The binder covers a patch of a bacterial hydrogenase maturation protease where leucine-rich helices form a nonpolar surface, bordered by glutamates and by a loop bearing serine, histidine and aspartate. All structures and binding outcomes described here are computed, and none comes from an assay.

Target sequence: MVVIGLGSPFLKDDAVGPRVVRELARRGRTGARLVESHAGGLLLLEELTGERQAVIVDALIDRARRPGELVFSGIAEATHNAACSHDCTLAEALALGRALGLELPGDDAIRVLGVVAADVASFGEELTPEVAAALPAACALVENCLDPGLTLGTLEGA

Starting minibinder, 64 residues: MRRIILYEERYREIYIKLIRDDDGLYLRVEINGKKPQIMRFKSDDPEERIEVTKRLVDLVKRYN

Modelled complex:
């Protein structure tokens, strides 16, 4: 089981994926392998090969949502780095990897956590305040996703 | 239109080529008995794409 934080550490909120991974490592509450990756596409196959489950954390560009909002999806959804501006999409990479005989998680064993970003284009190492404030909730969601006794989308008890 | 093979590798039943044409860079993957797969890249950096392709080939060799 792997958690992959996608994004550049130098483009403000584009670092949110790596920052979640670093925070999970500091908390020490998961048994998952924790990985920072600066590029999506084919390079993700190296981290996914041999894994049964994965959570990918990435920035999400969505002007209809508030910065710091958390969105879970499957691999077909277009988060900032999983849609890849210079490489293939995550779905295309997985399809190619399977055709090449790589042992990859099934599509339903990969979850993508999108963190709605305010700024992924400015040079800077700091998250915007809204996205930084979302880090604890993002970590909690990832931890719950990895808990074998819980599933995402479980009734909230209301 | 000219097509230039920048990198190619054969491994067992797999033939992977990184190709440049007038529209940019793409992979062509041929696996015996299957339709060829084409993956077009948005990147136009040939050295970077050669490195990524070599890493993919190395991965396939390690896990096959």
């Amino acid at each position: 089981m792997v958690v992959i934080g996608l994004g550049s550490p130098f483009l403000k909120d584009d670092a949110v994926g790596p920052r979640v991974v670093r925070e999970l490592a500091r908390r020490g509450r998961t048994g998952a392998r924790l990985v920072e990756s600066h590029a999506g596409g084919l390079l993700l196959l190296e981290e996914l090969t041999g894994e049964r489950q994965a959570v990918i954390v990435d920035a999400l560009i969505d002007r209809a949502r508030r910065p710091g909002e958390l969105v879970f999806s499957g691999i077909a959804e277009a988060t900032h780095n999983a849609a890849c501006s210079h490489d293939c999409t995550l779905a295309e990479a997985l399809a190619l990897g399977r055709a090449l005989g790589l042992e990859l998680p099934g599509d339903d064993a990969i979850r993508v956590l999108g963190v709605v970003a305010a700024d992924v284009a400015s040079f800077g190492e700091e998250l915007t305040p809204e996205v930084a404030a979302a880090l604890p909730a993002a970590c909690a969601l990832v931890e719950n996703c990895l808990d074998p006794g819980l599933t995402l989308g479980t009734l909230e008890g209301a | 239109m000219r097509r230039i093979i920048l990198y190619e590798e054969r491994y067992r039943e797999i033939y992977i080529k990184l190709i440049r044409d007038d529209d940019g860079l793409y992979l062509r993957v041929e696996i015996n008995g299957k339709k060829p797969q084409i993956m077009r890249f948005k990147s136009d950096d040939p050295e970077e794409r050669i490195e990524v392709t070599k890493r993919l080939v190395d991965l396939v060799k390690r896990y096959n």

The binder's strands and helix lie over target Leu42, Leu43, Leu96 and Leu100, while the loop before the helix meets target His86 and Asp87. Mutations always refer to the binder, and each variant is built on the current lead, initially this starting design.

In this binder, combining p.Ile16Phe, p.Val29Ile, p.Arg55Trp and p.Leu59Tyr is predicted to reduce binding sharply. On the helix, Trp55 gives up arginine's salt bridge to target Glu46, although binder Arg62 forms another. Tyr59 hydrogen-bonds to target Thr49 but leaves Leu45. Both enlarged strand residues reach target Leu100, so added contact alone appears insufficient.

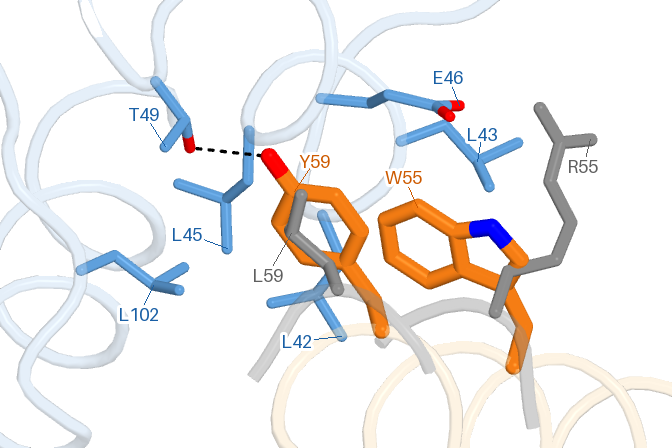
Mutations p.Leu59Tyr and p.Arg55Trp near target Leu45, Glu46 and Thr49, with old side chains gray, new ones orange and target residues blue. Throughout, dashed lines are the polar contacts of just the one model drawn; some don't hold up in repeat predictions, and the text doesn't count them.

Introducing p.Leu18Phe and p.Ile31Val is expected to lower binding greatly. Strand position 18 has no lasting target contact with either side chain, while the shorter Val31 only grazes target Ala99. Binder Ile14 also loses target Leu100. Phenylalanine may disturb the binder's own packing, but the two effects cannot be separated.

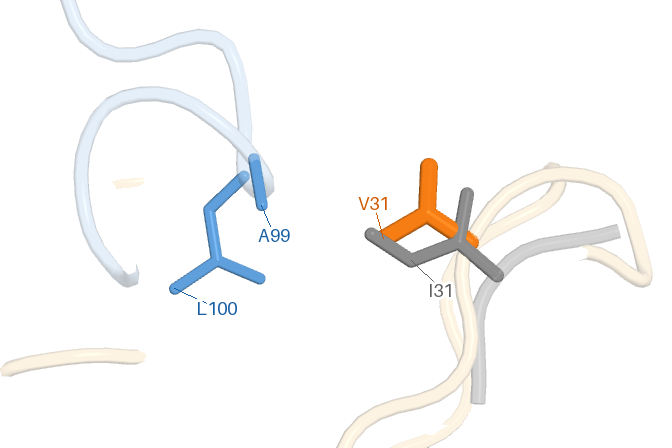
Mutation p.Ile31Val beside target Ala99 and Leu100.

After p.Ile31Gln and p.Gln37Gly, the binder shows a large loss in predicted affinity relative to the current lead. Both original strand residues lie near target Ala99, and the variant cannot be placed reliably. A polar amide may suit this nonpolar patch poorly, and glycine may loosen the strand.

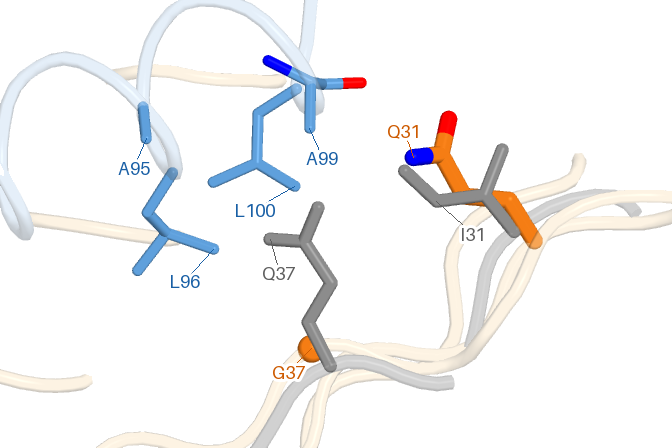
Mutations p.Ile31Gln and p.Gln37Gly, overlaid on the earlier pose, with target Ala95, Leu96, Ala99 and Leu100.

Once p.Leu27Tyr and p.Leu59Arg are in the sequence, modelled affinity is lower. Strand position 27 stays marginal to the interface. Arg59 hydrogen-bonds to the backbone of target Glu46 but abandons Leu45 and Leu102, suggesting that leucine better fits this nonpolar spot.

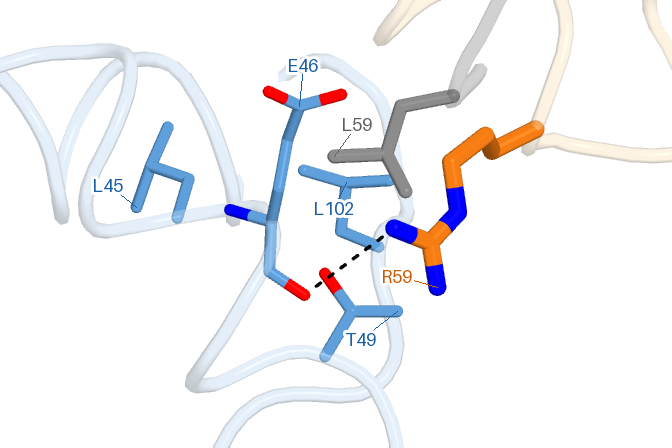
Mutation p.Leu59Arg among target Leu45, Glu46, Thr49 and Leu102.

The computed effect of p.Val29Ile, p.Gln37Arg, p.Ser43Lys and p.Arg55Glu on binding is strongly negative. No dependable binding mode emerges. Binder Arg55 normally pairs with target Glu46, so repulsion from the reversed charge is one plausible contributor.

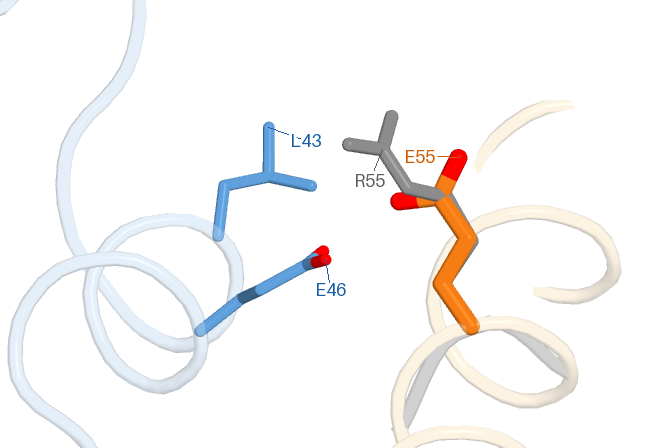
Mutation p.Arg55Glu with target Leu43 and Glu46.

Following p.Tyr15Lys and p.Asn64Val, the complex is predicted to be more stable, and this variant becomes the current lead. The terminal asparagine hydrogen-bonds to the backbone of target Leu100, whereas valine rests against Gly101 and Leu102. Extended nonpolar packing is the likelier explanation, since strand position 15 makes no persistent target contact.

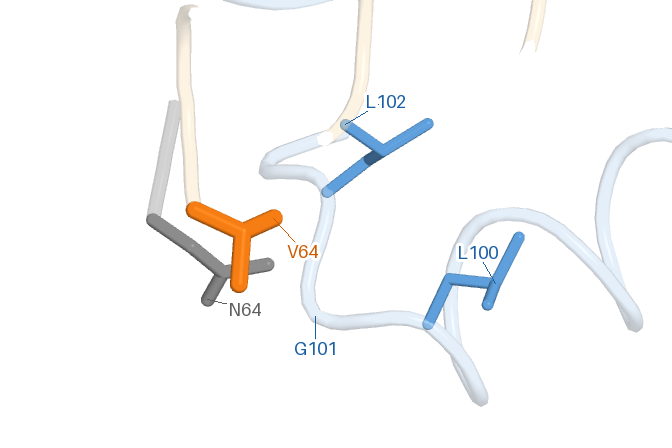
Mutation p.Asn64Val beside target Leu100, Gly101 and Leu102.

In this binder, p.Lys42Arg with p.Arg49Gln does not appreciably alter predicted binding, so neither is kept. Gln49 forfeits the helix's salt bridge to target Asp87. In possible compensation, loop residue Arg42 gains a backbone hydrogen bond with that aspartate, and binder Glu48 bonds to target His86.

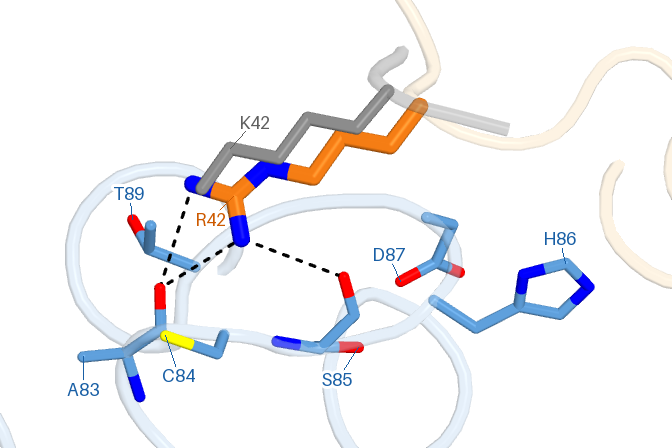
Mutation p.Lys42Arg along target Ser85, His86 and Asp87.

Introducing p.Lys42Asn and p.Val52Arg is expected to lower binding steeply. Asn42 stays against target His86 and bonds to the Ser85 backbone. On the helix, Arg52 gains a salt bridge to target Asp87 but loses valine's packing on Leu42, probably a poor exchange at a nonpolar site.

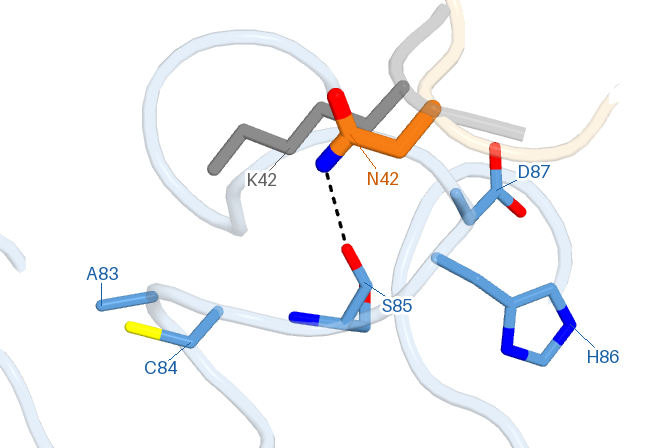
Mutation p.Lys42Asn near target Ser85 and His86.

After p.Gln37Arg, p.Lys42His, p.Leu56Ile and p.Val64Gln, the binder shows a large loss in computed affinity. Arg37 meets target Ala99 and His42 keeps target His86, but helix residue 56 shifts from target Leu100 to Leu42 and Leu45. Gln64 trades valine's packing for the backbone bond seen with asparagine. Either of these last two changes could be costly.

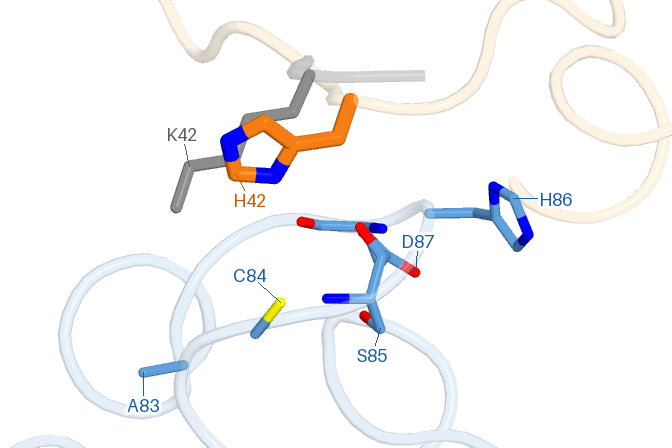
Mutation p.Lys42His near target Ser85 and His86.

Once p.Ile31Val, p.Met39Val, p.Glu48Arg and p.Tyr63His are in the sequence, predicted affinity is higher, and all four enter the current lead. Val39 keeps methionine's contacts with target Cys88 and Leu96 but not Leu42 or Glu92. His63 preserves packing on target Thr49, while Val31 and Arg48 only skim the surface. The contacts do not explain the gain, although valine's preference for strands may help. Evidently Val31, earlier part of a losing pair, is tolerable here.

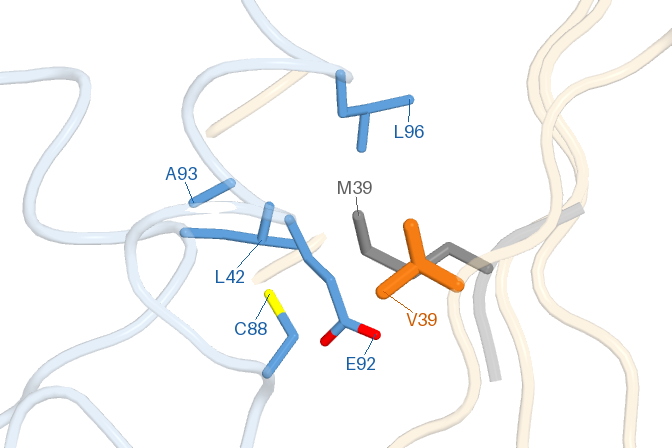
Mutation p.Met39Val among target Leu42, Cys88, Glu92 and Leu96.

The modelled effect of p.Lys42Arg and p.Arg49Gly on binding is essentially neutral, and the current lead stands. Arg42 retains lysine's backbone bonds to target His86 and Asp87. Binder Arg49 only brushes those residues in this lead, which may be why its side chain seems dispensable.

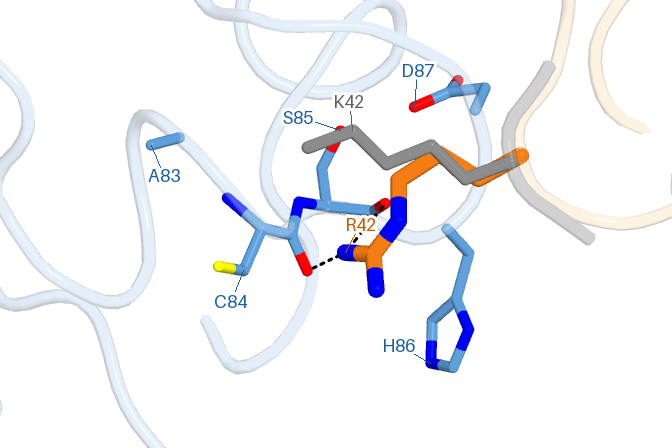
Mutation p.Lys42Arg beside target Ala83, His86 and Asp87.

Following p.Val29Gly and p.Lys42Arg, the complex is predicted to be more stable, and both are carried forward. Gly29 largely withdraws from target Leu96 and Leu100, but on the adjacent strand Gln37 gains target Ala95 and Leu96, and Val39 gains target Glu92. Arg42 packs against target Ser85 and His86. Because arginine appears in two neutral variants, glycine may be contributing by letting the sheet settle differently, though nothing isolates it.

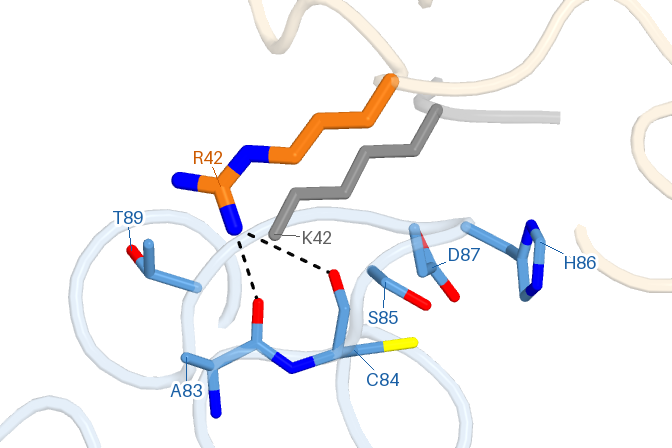
Mutation p.Lys42Arg with target Ser85, His86 and Asp87.

In this binder, p.Ile16Leu with p.Phe41Tyr reduces predicted binding. Strand residue 16 still meets target Leu100, and loop residue 41 still meets target Leu42 and Asp87, so the contacts leave the loss unexplained. Burying the tyrosine hydroxyl is one possible cost.

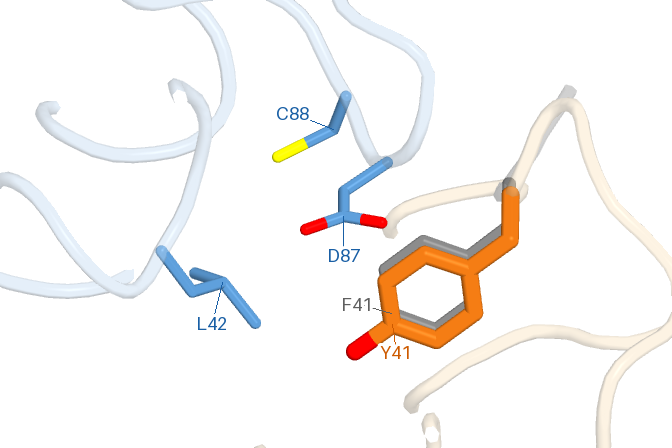
Mutation p.Phe41Tyr near target Leu42, Asp87 and Cys88.

Introducing p.Val39Glu and p.Arg42Tyr is expected to lower binding greatly. Glu39 loses target Cys88 and Leu96 and brings a negative charge close to target Glu92, where repulsion is likely. Tyr42 loses the backbone bond to target Asp87 and hardly engages that loop.

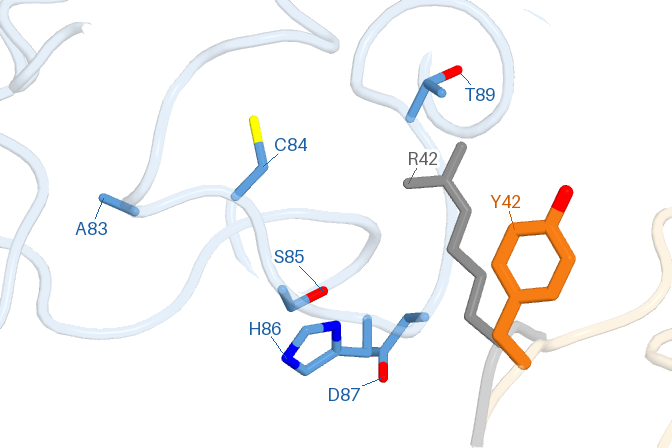
Mutation p.Arg42Tyr beside target Ser85, His86 and Asp87.

After p.Arg40Asn and p.Val52Ala, the binder shows a large loss in predicted affinity, and its placement becomes uncertain. In the current lead, strand residue Arg40 is peripheral, whereas Val52 sits against target Leu42 and Leu43. Alanine may be too small for that space. Together with the Arg52 variant, this suggests a need for moderate nonpolar bulk.

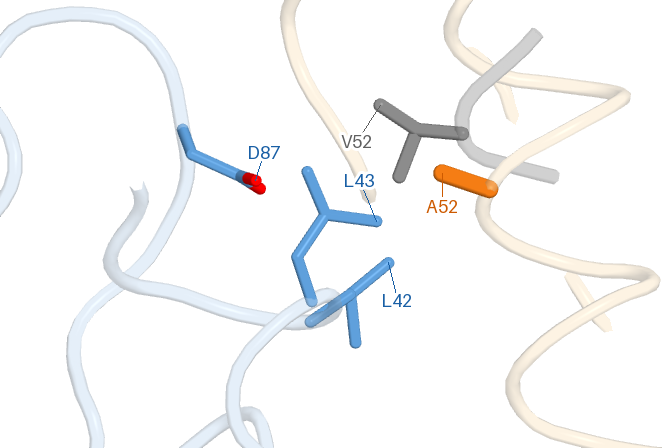
Mutation p.Val52Ala, overlaid on the earlier pose, with target Leu42, Leu43 and Asp87.

Once the reversions p.Arg42Lys and p.Val64Asn are in the sequence, computed affinity is lower. Lys42 keeps the backbone bond to target Asp87 without packing on Ser85 or His86. Asn64 again bonds to target Leu100 instead of covering Gly101 and Leu102. Both variants that replace Val64 with an amide thus lose ground, supporting a nonpolar terminus without proving its role.

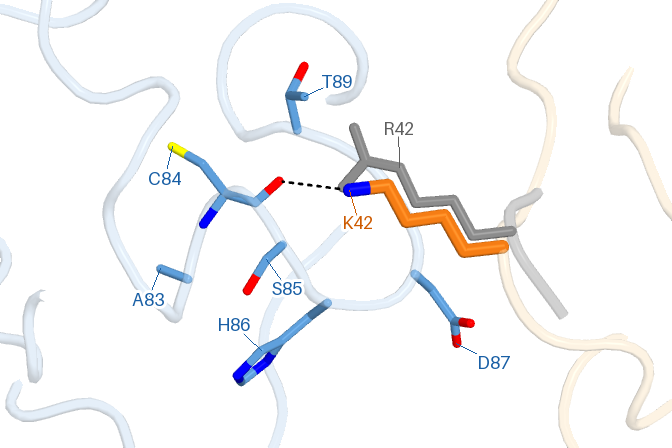
Mutation p.Arg42Lys along target Ser85, His86 and Asp87.

The predicted effect of p.Val39Thr and p.Leu56Gln on binding is strongly negative, and no trustworthy complex results. Both put polar groups where the current lead covers target leucines, Leu96 and Leu100 respectively. Such groups would probably shed water without finding hydrogen-bond partners.

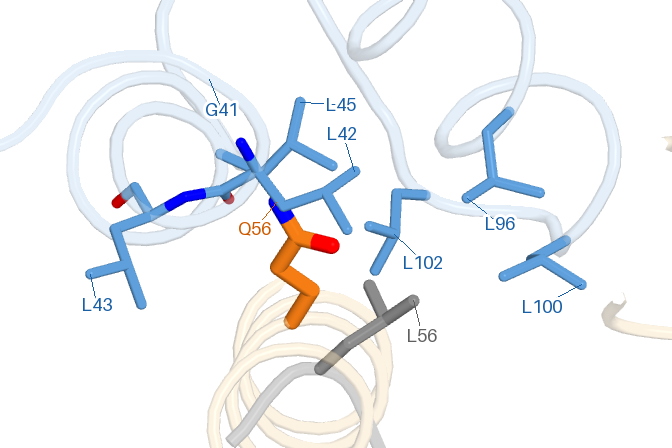
Mutation p.Leu56Gln, overlaid on the earlier pose, with target Leu42, Leu45, Leu96 and Leu100.

Following p.Glu30Asp, p.Arg40Asn, p.Arg42Glu and p.Leu56Gly, the modelled complex is far less stable, with no well-defined geometry. Glycine removes a side chain that covers target Leu100 and may weaken the helix, while Glu42 could repel target Asp87. The two strand mutations affect only glancing contacts, but may also contribute.

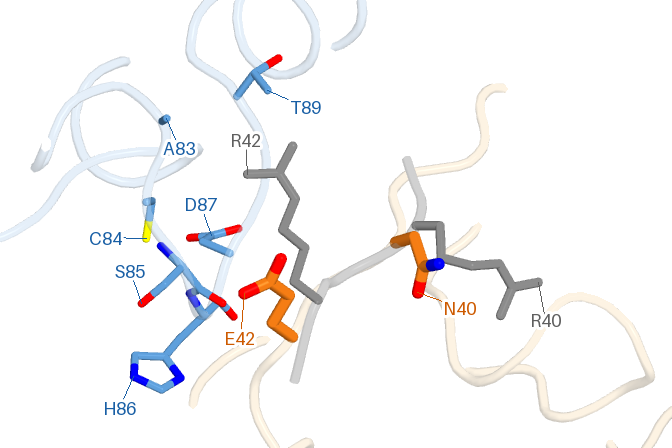
Mutations p.Arg42Glu and p.Arg40Asn, overlaid on the earlier pose, with target Ser85, His86 and Asp87.

The best design overall carries p.Tyr15Lys, p.Val29Gly, p.Ile31Val, p.Met39Val, p.Lys42Arg, p.Glu48Arg, p.Tyr63His and p.Asn64Val. Its predicted binding is far better than that of the starting design, and its interface is modelled with confidence.

Final sequence: MRRIILYEERYREIKIKLIRDDDGLYLRGEVNGKKPQIVRFRSDDPERRIEVTKRLVDLVKRHV

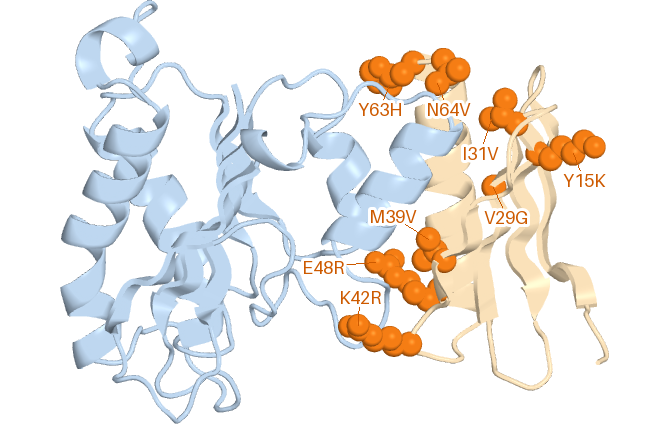
The whole final complex, with the target pale blue, the binder pale orange and side chains that differ from the start as orange spheres.

Against this target, the predictions favor aliphatic side chains over the leucines. On the binder's helix, Val52 covers target Leu42 and Leu43, Leu56 and Val60 cover target Leu100, and Leu59 covers target Leu45 and Leu102. The terminal Val64 extends this surface to target Gly101. From the sheet, Ile14 and Ile16 meet target Leu100 and Val39 meets target Cys88 and Leu96, while positions 29 and 31 can be small.

At the rim, the favored design pairs Arg55 with target Glu46 and lays Phe41, Arg42 and Ser43 along the target's Ser85 to Asp87 loop, using packing and backbone hydrogen bonds. A salt bridge from binder position 49 appears optional. Because every variant combines mutations, individual assignments remain inferences, but the predictions argue against acids facing target Glu46, Asp87 or Glu92, bulky aromatics at binder positions 55 and 59, and polar or undersized replacements at 39, 52, 56, 59 and 64.